# Design review: a nanobody against an Alicyclobacillus RCK domain protein

The target was an RCK N-terminal domain-containing protein from Alicyclobacillus. Its site spanned strands, helices and loops, combining hydrophobic side chains with several arginines and an aspartate.

Target sequence: MTHLLIAAFGREGLTYAREAERLGWQYRVLACFEDVHSQLSRWHGDKVLHVQGRRADVMRAVAECRFDAAIVQDDEHFIRTALITQSLHDAGVPLIIVVTRDPARRAMYRRCGAHRMVVAADAAAAWPAVLRWLPQVQTA

Starting nanobody (VHH): QLQLVESGGGLVQAGGSMRLSCAASGTFNILMMGWHRQAPGKQRELVAKIVAVLITYDDSVKGRFTISRDNTKNTVYLQMNSLKVEDTAVYYCAAEVVDEEDVTYWGQGTQVTVSS

Predicted structure:
């Protein structure tokens, strides 16, 4: 059973959550910045992993859940995305995939600990590429 | 460059078992190791892979084949049980390192022949 962390602070996370549900995976959506808790709760309900505090608190909460992989979606707040990527890497998440629209950001996220990068226009376009590294549902 | 040294293979009767091994040389941070196979006149296809801690099997081998990894030796194994004539192929070890996203390293391949 795949256990997925979704670190997406905008609507892209809805697509990833819907796909994880379709595949029967366990997942949580990370909420670790003051400005996102309410919106993420409205979208994802009890799937939200709420973390208050600093980098060490994020790392501890993530490590306790024992995720198999993380999908990190960047946005205009790319420094926050970089910090989250680094925190997930240091928390021992074994597979970190970062999705971005901007190929110029790939090197930065790799330095922060991303294992793989996906460049895509939106979450729907990204998902098939993300699945290349995840267990796939077999078709008849 | 990463080098993959395969061992195992050969001739086995249907219903038998065989174990393939593949050791990666060097001090690389390896993200994926796995096995593909190519039967005569067919395309190379995935058999099994490990990406970080996540394991994938092709449906045709589920329940019969087991992939495993020894992290201390950078070695991947493929235990093949209940072999069928349809499993006859050249088996290739594959690896990808963290730092080289667009590069897959391949072994030279080892023949597995399953006789009836």
């Amino acid at each position: 059973m795949t256990h997925l962390l979704i670190a997406a602070f905008g609507r892209e996370g809805l697509t990833y959550a819907r796909e994880a549900e379709r595949l029967g995976w366990q997942y949580r959506v990370l909420a670790c910045f003051e400005d996102v808790h309410s919106q993420l709760s409205r979208w994802h309900g009890d799937k939200v992993l709420h973390v208050q505090g600093r980098r060490a608190d994020v790392m501890r909460a993530v490590a306790e859940c024992r995720f198999d992989a993380a999908i990190v979606q960047d946005d205009e707040h790319f420094i926050r995305t970089a910090l989250i990527t680094q925190s997930l890497h240091d928390a021992g998440v074994p597979l970190i995939i970062v999705v971005t629209r901007d190929p110029a950001r790939r090197a930065m996220y790799r330095r922060c600990g991303a294992h793989r990068m996906v460049v895509a226009a939106d979450a729907a376009a990204a998902w098939p590429a993300v699945l290349r590294w995840l267990p796939q549902v077999q078709t008849a | 460059q990463l080098q993959l040294v395969e061992s195992g293979g050969g001739l086995v009767q249907a219903g038998g078992s065989m174990r393939l091994s593949c050791a990666a040389s060097g001090t690389f941070n390896i993200l994926m190791m796995g096995w593909h196979r190519q039967a005569p006149g067919k395309q190379r296809e995935l058999v099994a892979k490990i990406v970080a801690v996540l394991i994938t099997y092709d449906d045709s081998v589920k329940g019969r084949f087991t992939i495993s990894r020894d992290n201390t030796k950078n070695t991947v194994y493929l235990q093949m049980n209940s072999l069928k004539v349809e499993d006859t192929a050249v088996y290739y070890c594959a690896a990808e390192v963290v730092d080289e996203e667009d590069v897959t390293y391949w072994g030279q391949g080892t023949q597995v022949t399953v006789s009836s």

All structures and outcomes here are computed predictions, untested by experiment. Numbering is sequential along each chain, not by an antibody scheme. Each round edited the template, meaning the best design so far.

At the start, the binder's CDR1 and CDR2 loops lay against target residues including Asp68, Pro94, Leu95 and Trp133, while CDR3 met target Arg110 and the stretch from His115 to Met117.

## Round 1: Val97Trp

With Val97Trp in CDR3, the binder was predicted to bind far worse. Valine had hydrogen-bonded through its backbone to target Arg116, whereas the variant could not be placed reliably. Tryptophan retains those backbone atoms, so its bulk may have disturbed the loop's shape.

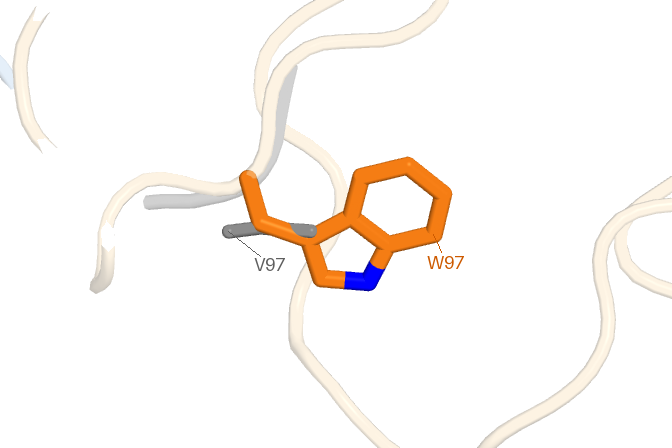
Val97Trp laid onto the template's pose, with the old side chain gray and the new one orange; target residues, blue in close-ups, are too distant to appear here. These views use one predicted model apiece and draw its polar contacts as dashes; the text goes by what most predictions agree on, which may be fewer bonds.

## Round 2: Thr56Ser

The Thr56Ser variant's affinity was estimated to be higher than the template's. In CDR2, threonine had grazed target Leu134 and Pro135; serine, a methyl group smaller, grazed only Pro135. These marginal contacts did not explain the gain. The variant became the template.

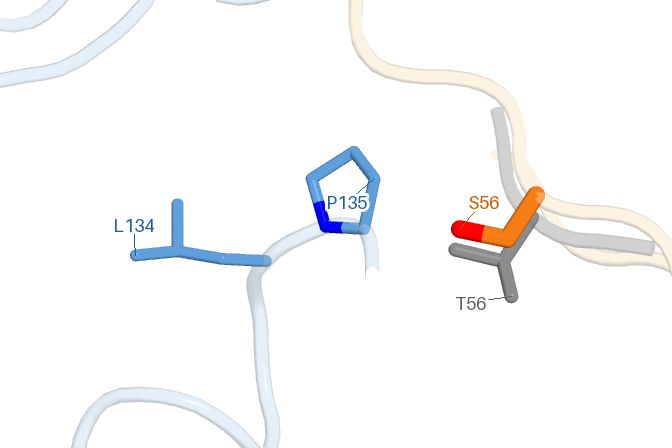
Thr56Ser beside target Leu134 and Pro135.

## Round 3: Glu96Trp

Variant Glu96Trp was modelled as a severely compromised binder and was dropped. The CDR3 glutamate had formed salt bridges with target Arg116 and Arg132, and no dependable pose emerged with tryptophan. A large neutral ring was probably a poor substitute for an acid paired with two positive charges.

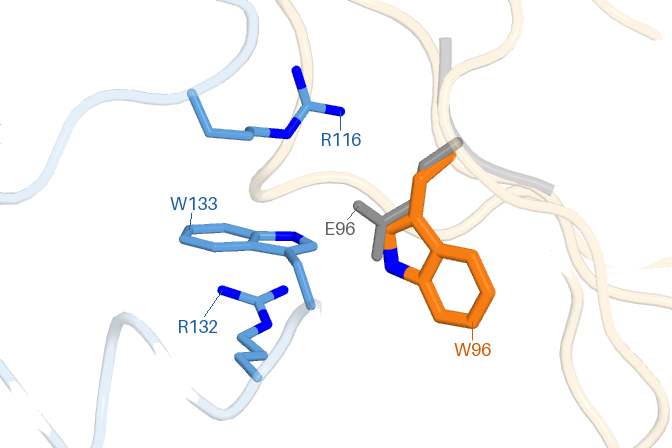
Glu96Trp laid onto the template's pose, with target Arg116, Arg132 and Trp133.

## Round 4: Asp102Phe

As for Asp102Phe, predicted binding ended up far worse, and aspartate stayed. Neither side chain at this CDR3 position kept a consistent contact with the target, so the contacts offered no explanation. Loop conformation or the loss of negative charge near a basic surface may have mattered.

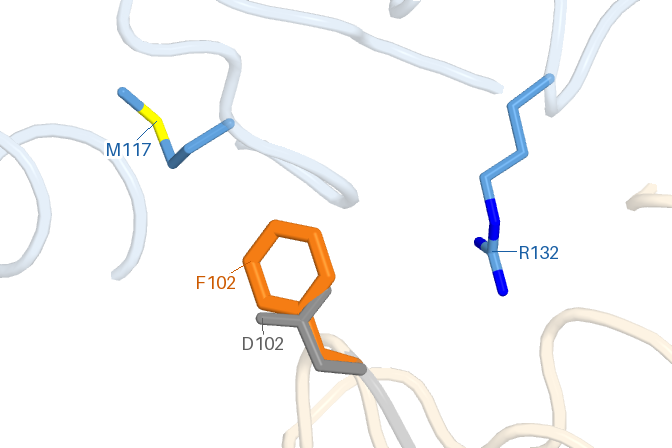
Asp102Phe with target Met117 and Arg132.

## Round 5: Glu101Met

The Glu101Met variant's affinity was estimated to be lower than the template's. In CDR3, methionine still rested against target Arg110, Arg116 and Met117, but lacked glutamate's hydrogen bond to the Met117 backbone. Binder Val98 also lost its backbone hydrogen bond to target Arg110. Packing alone apparently could not replace these polar links, and glutamate was retained.

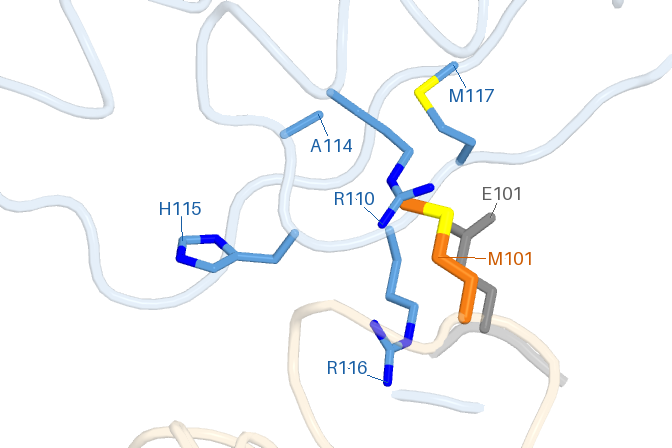
Glu101Met among target Arg110, His115, Arg116 and Met117.

## Round 6: Glu101Arg

Variant Glu101Arg behaved in the predictions as a much poorer binder and was discarded. Where glutamate had nestled against target Arg110, Arg116 and Met117, arginine left the binding arrangement uncertain. Repulsion from the two target arginines could explain why reversing the charge cost more than removing it.

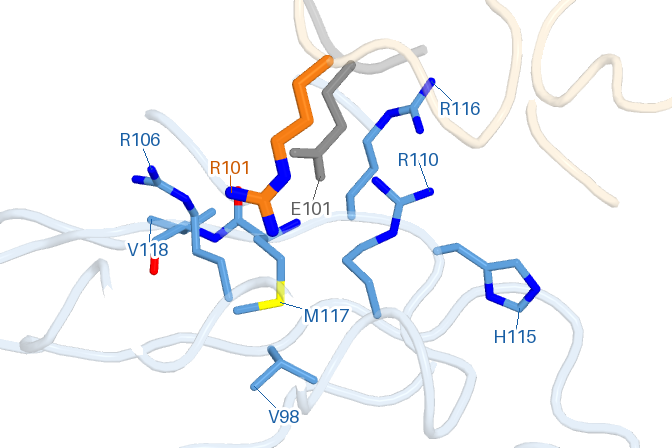
Glu101Arg laid onto the template's pose, with target residues including Arg106, Arg110, Arg116 and Met117.

## Round 7: Ser56Trp

With Ser56Trp, the binder was expected to bind worse, so serine remained. Serine had brushed target Pro135, and tryptophan added only a glancing contact with Gln136. Elsewhere, binder Glu101 lost its packing against target Arg110. Together with round 2, this suggested that a small side chain suited this edge of the interface.

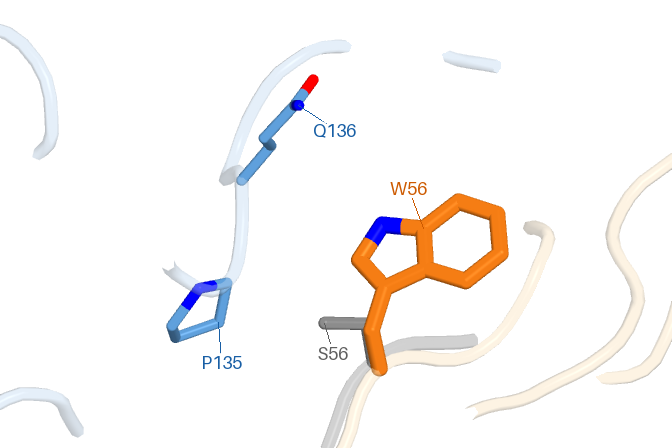
Ser56Trp beside target Pro135 and Gln136.

## Round 8: Val53Arg

The estimated affinity of Val53Arg exceeded the template's. This CDR2 valine had lain against target Asp68 and Pro94. Arginine kept the Pro94 contact, formed a salt bridge with Asp68 and hydrogen-bonded to the backbone of target Phe67, while binder Leu54 gained contact with target Thr2.

Arginine's hydrocarbon stem probably stood in for valine while its charged tip reached polar partners. The variant, which also carried Ser56, became the template.

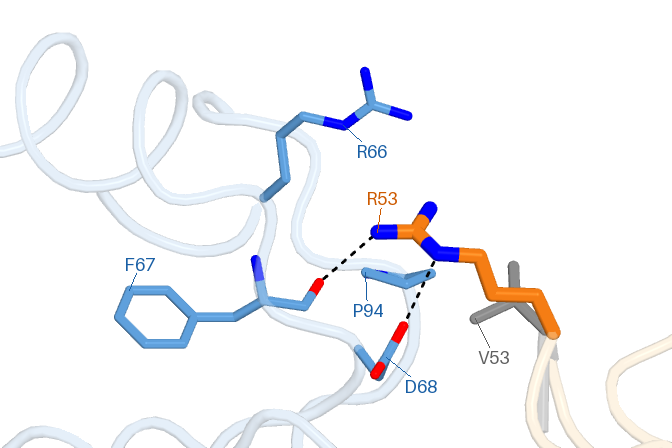
Val53Arg with target Arg66, Phe67, Asp68 and Pro94.

## Round 9: Asp99Glu

Variant Asp99Glu was modelled as roughly equivalent to the template and was not adopted. Both acids at this CDR3 position only skimmed target Arg110. The extra methylene preserved the charge and apparently reached nothing new.

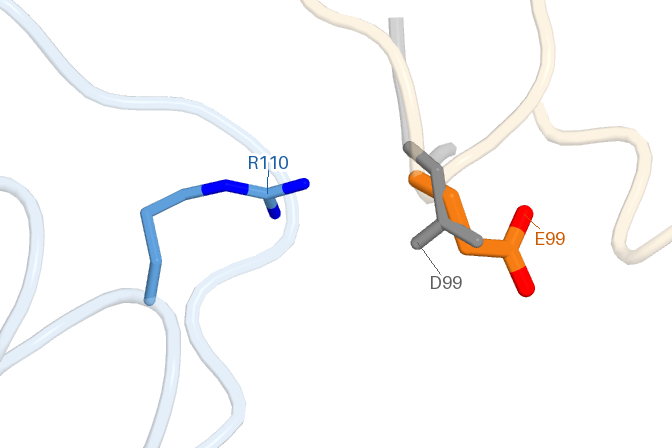
Asp99Glu near target Arg110.

## Round 10: Leu31Asp

As for Leu31Asp, computed binding ended up far worse, and the edit was rejected. The CDR1 leucine had packed against target Leu95, His115 and Arg116. Aspartate contacted only Arg116, forming a salt bridge, and the binder shifted.

CDR2 picked up contacts with target Pro94, Leu95 and His115, but binder Ala52 left Pro94, and binder Arg53 lost its bonds to target Phe67 and Asp68. The new charge pair seemingly could not repay the lost packing and polar links.

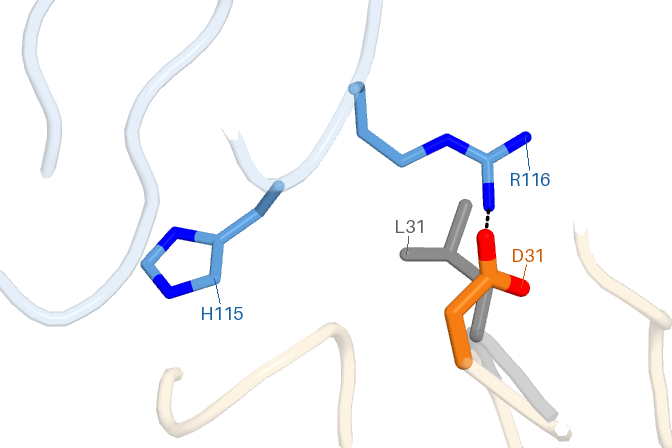
Leu31Asp with target His115 and Arg116, the template laid onto the variant's pose.

## Round 11: Val51Met

The Val51Met variant's affinity was estimated to be far below the template's, so valine stayed. It had sat in CDR2 against target Leu95 and Trp133, whereas methionine yielded no trustworthy pose. Both are hydrophobic, which suggested that this patch needed valine's short, branched shape.

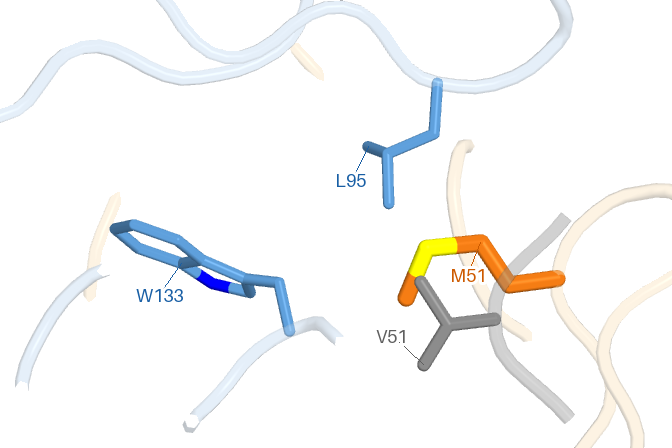
Val51Met with target Leu95 and Trp133.

## Round 12: Leu54Tyr

Variant Leu54Tyr was predicted to be a badly impaired binder and was set aside. The CDR2 leucine had fitted among target Thr2, Asp68 and Pro135. With tyrosine the binder's placement was unresolved, perhaps because the longer, rigid ring crowded these loops.

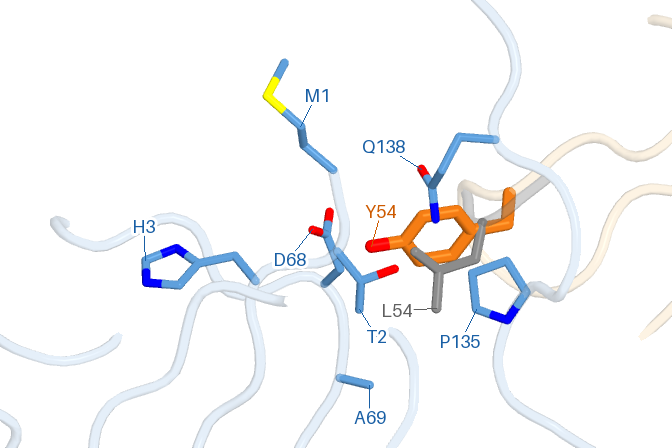
Leu54Tyr with target residues including Thr2, Asp68, Ala69 and Pro135.

## Round 13: Arg53Gln

With Arg53Gln, modelled binding ended up worse, and arginine was kept. Glutamine still lay against target Pro94 but made neither the Asp68 salt bridge nor the Phe67 backbone hydrogen bond. Binder Leu54 also lost target Thr2. This undid the contacts gained in round 8, supporting the inference that arginine's charge and reach mattered.

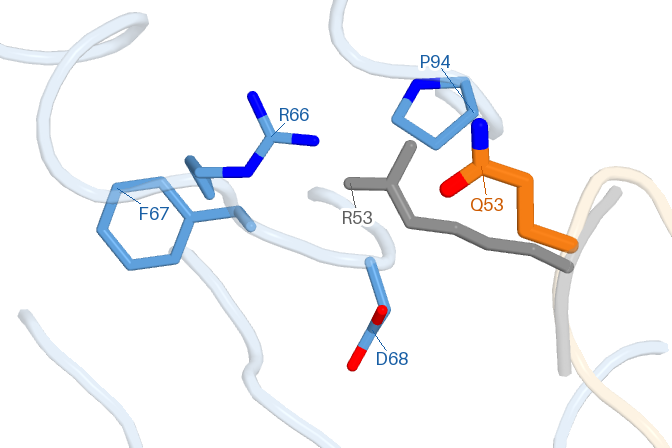
Arg53Gln with target Arg66, Phe67, Asp68 and Pro94.

## Round 14: Leu54Ile

The Leu54Ile variant's estimated affinity fell below the template's, so leucine remained. Isoleucine preserved the contacts with target Asp68 and Pro135 but missed Thr2. Since it matches leucine in size and branches closer to the backbone, shape appeared to matter here, as tyrosine had also suggested.

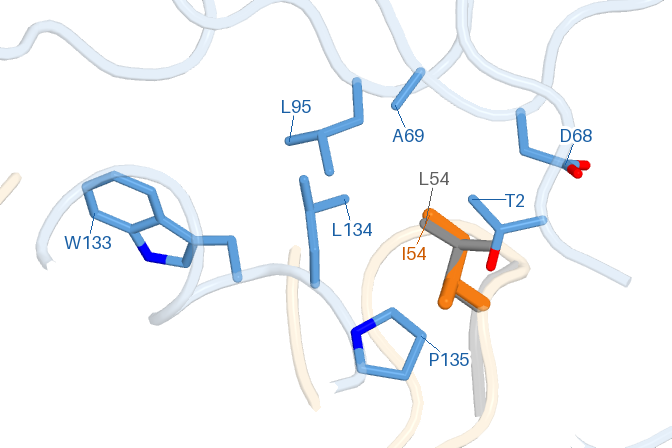
Leu54Ile with target residues including Thr2, Asp68, Leu95 and Pro135.

## Round 15: Leu31Val

Variant Leu31Val behaved computationally as a weaker binder and was not kept. Valine retained leucine's contact with target Arg116 but lost Leu95 and His115. Binder Glu96 gained a hydrogen bond to target Trp133, while binder Val98 lost its backbone bond to target Arg110. Like aspartate, valine was probably too short to span the patch.

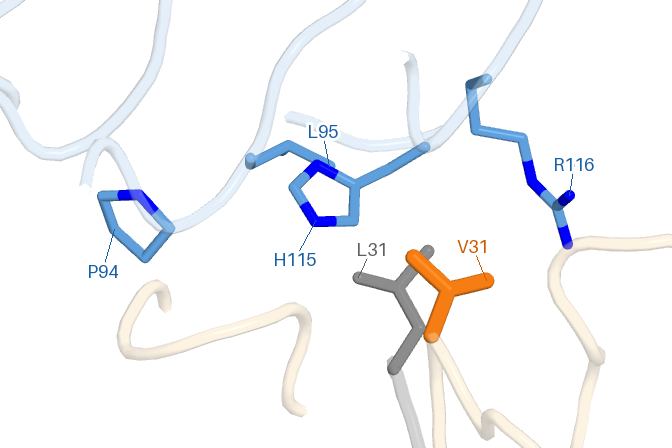
Leu31Val with target Pro94, Leu95, His115 and Arg116.

## The final design

The best design carried Val53Arg/Thr56Ser, two CDR2 edits that each improved the prediction when introduced. It was predicted to bind far better than the starting nanobody, with moderate confidence in the modelled interface.

Final sequence: QLQLVESGGGLVQAGGSMRLSCAASGTFNILMMGWHRQAPGKQRELVAKIVARLISYDDSVKGRFTISRDNTKNTVYLQMNSLKVEDTAVYYCAAEVVDEEDVTYWGQGTQVTVSS

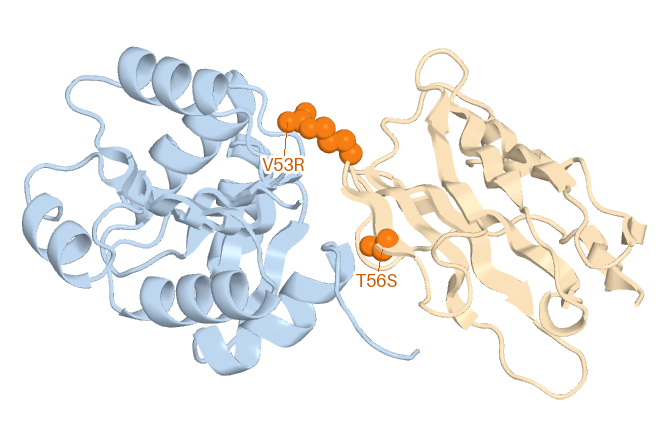
The final complex, with the target pale blue, the binder pale orange and the Val53Arg/Thr56Ser side chains as orange spheres.

## What this target wants from a binder

The predictions favored closely fitted aliphatic side chains: binder Leu31 across target Leu95, His115 and Arg116, binder Val51 against target Leu95 and Trp133, and binder Leu54 among target Thr2, Asp68 and Pro135. Even conservative replacements at these positions lowered predicted binding.

Around them, the predictions favored complementary charges. Binder Arg53 paired with target Asp68, while binder Glu96 and Glu101 formed salt bridges with target Arg116 and Arg110, respectively. The backbones of binder Val97 and Val98 added hydrogen bonds in that basic region. Binder Lys49, never edited, bonded to the backbone of target Arg132.

At the binder's periphery, serine was the preferred residue of those tried at 56, either acid served at 99, and Asp102 was worth keeping despite its lack of stable contacts. The predictions disfavored removing or reversing the CDR3 charges, shortening Leu31, and introducing large aromatic side chains, which fared worse at every position tried: 54, 56, 96, 97 and 102.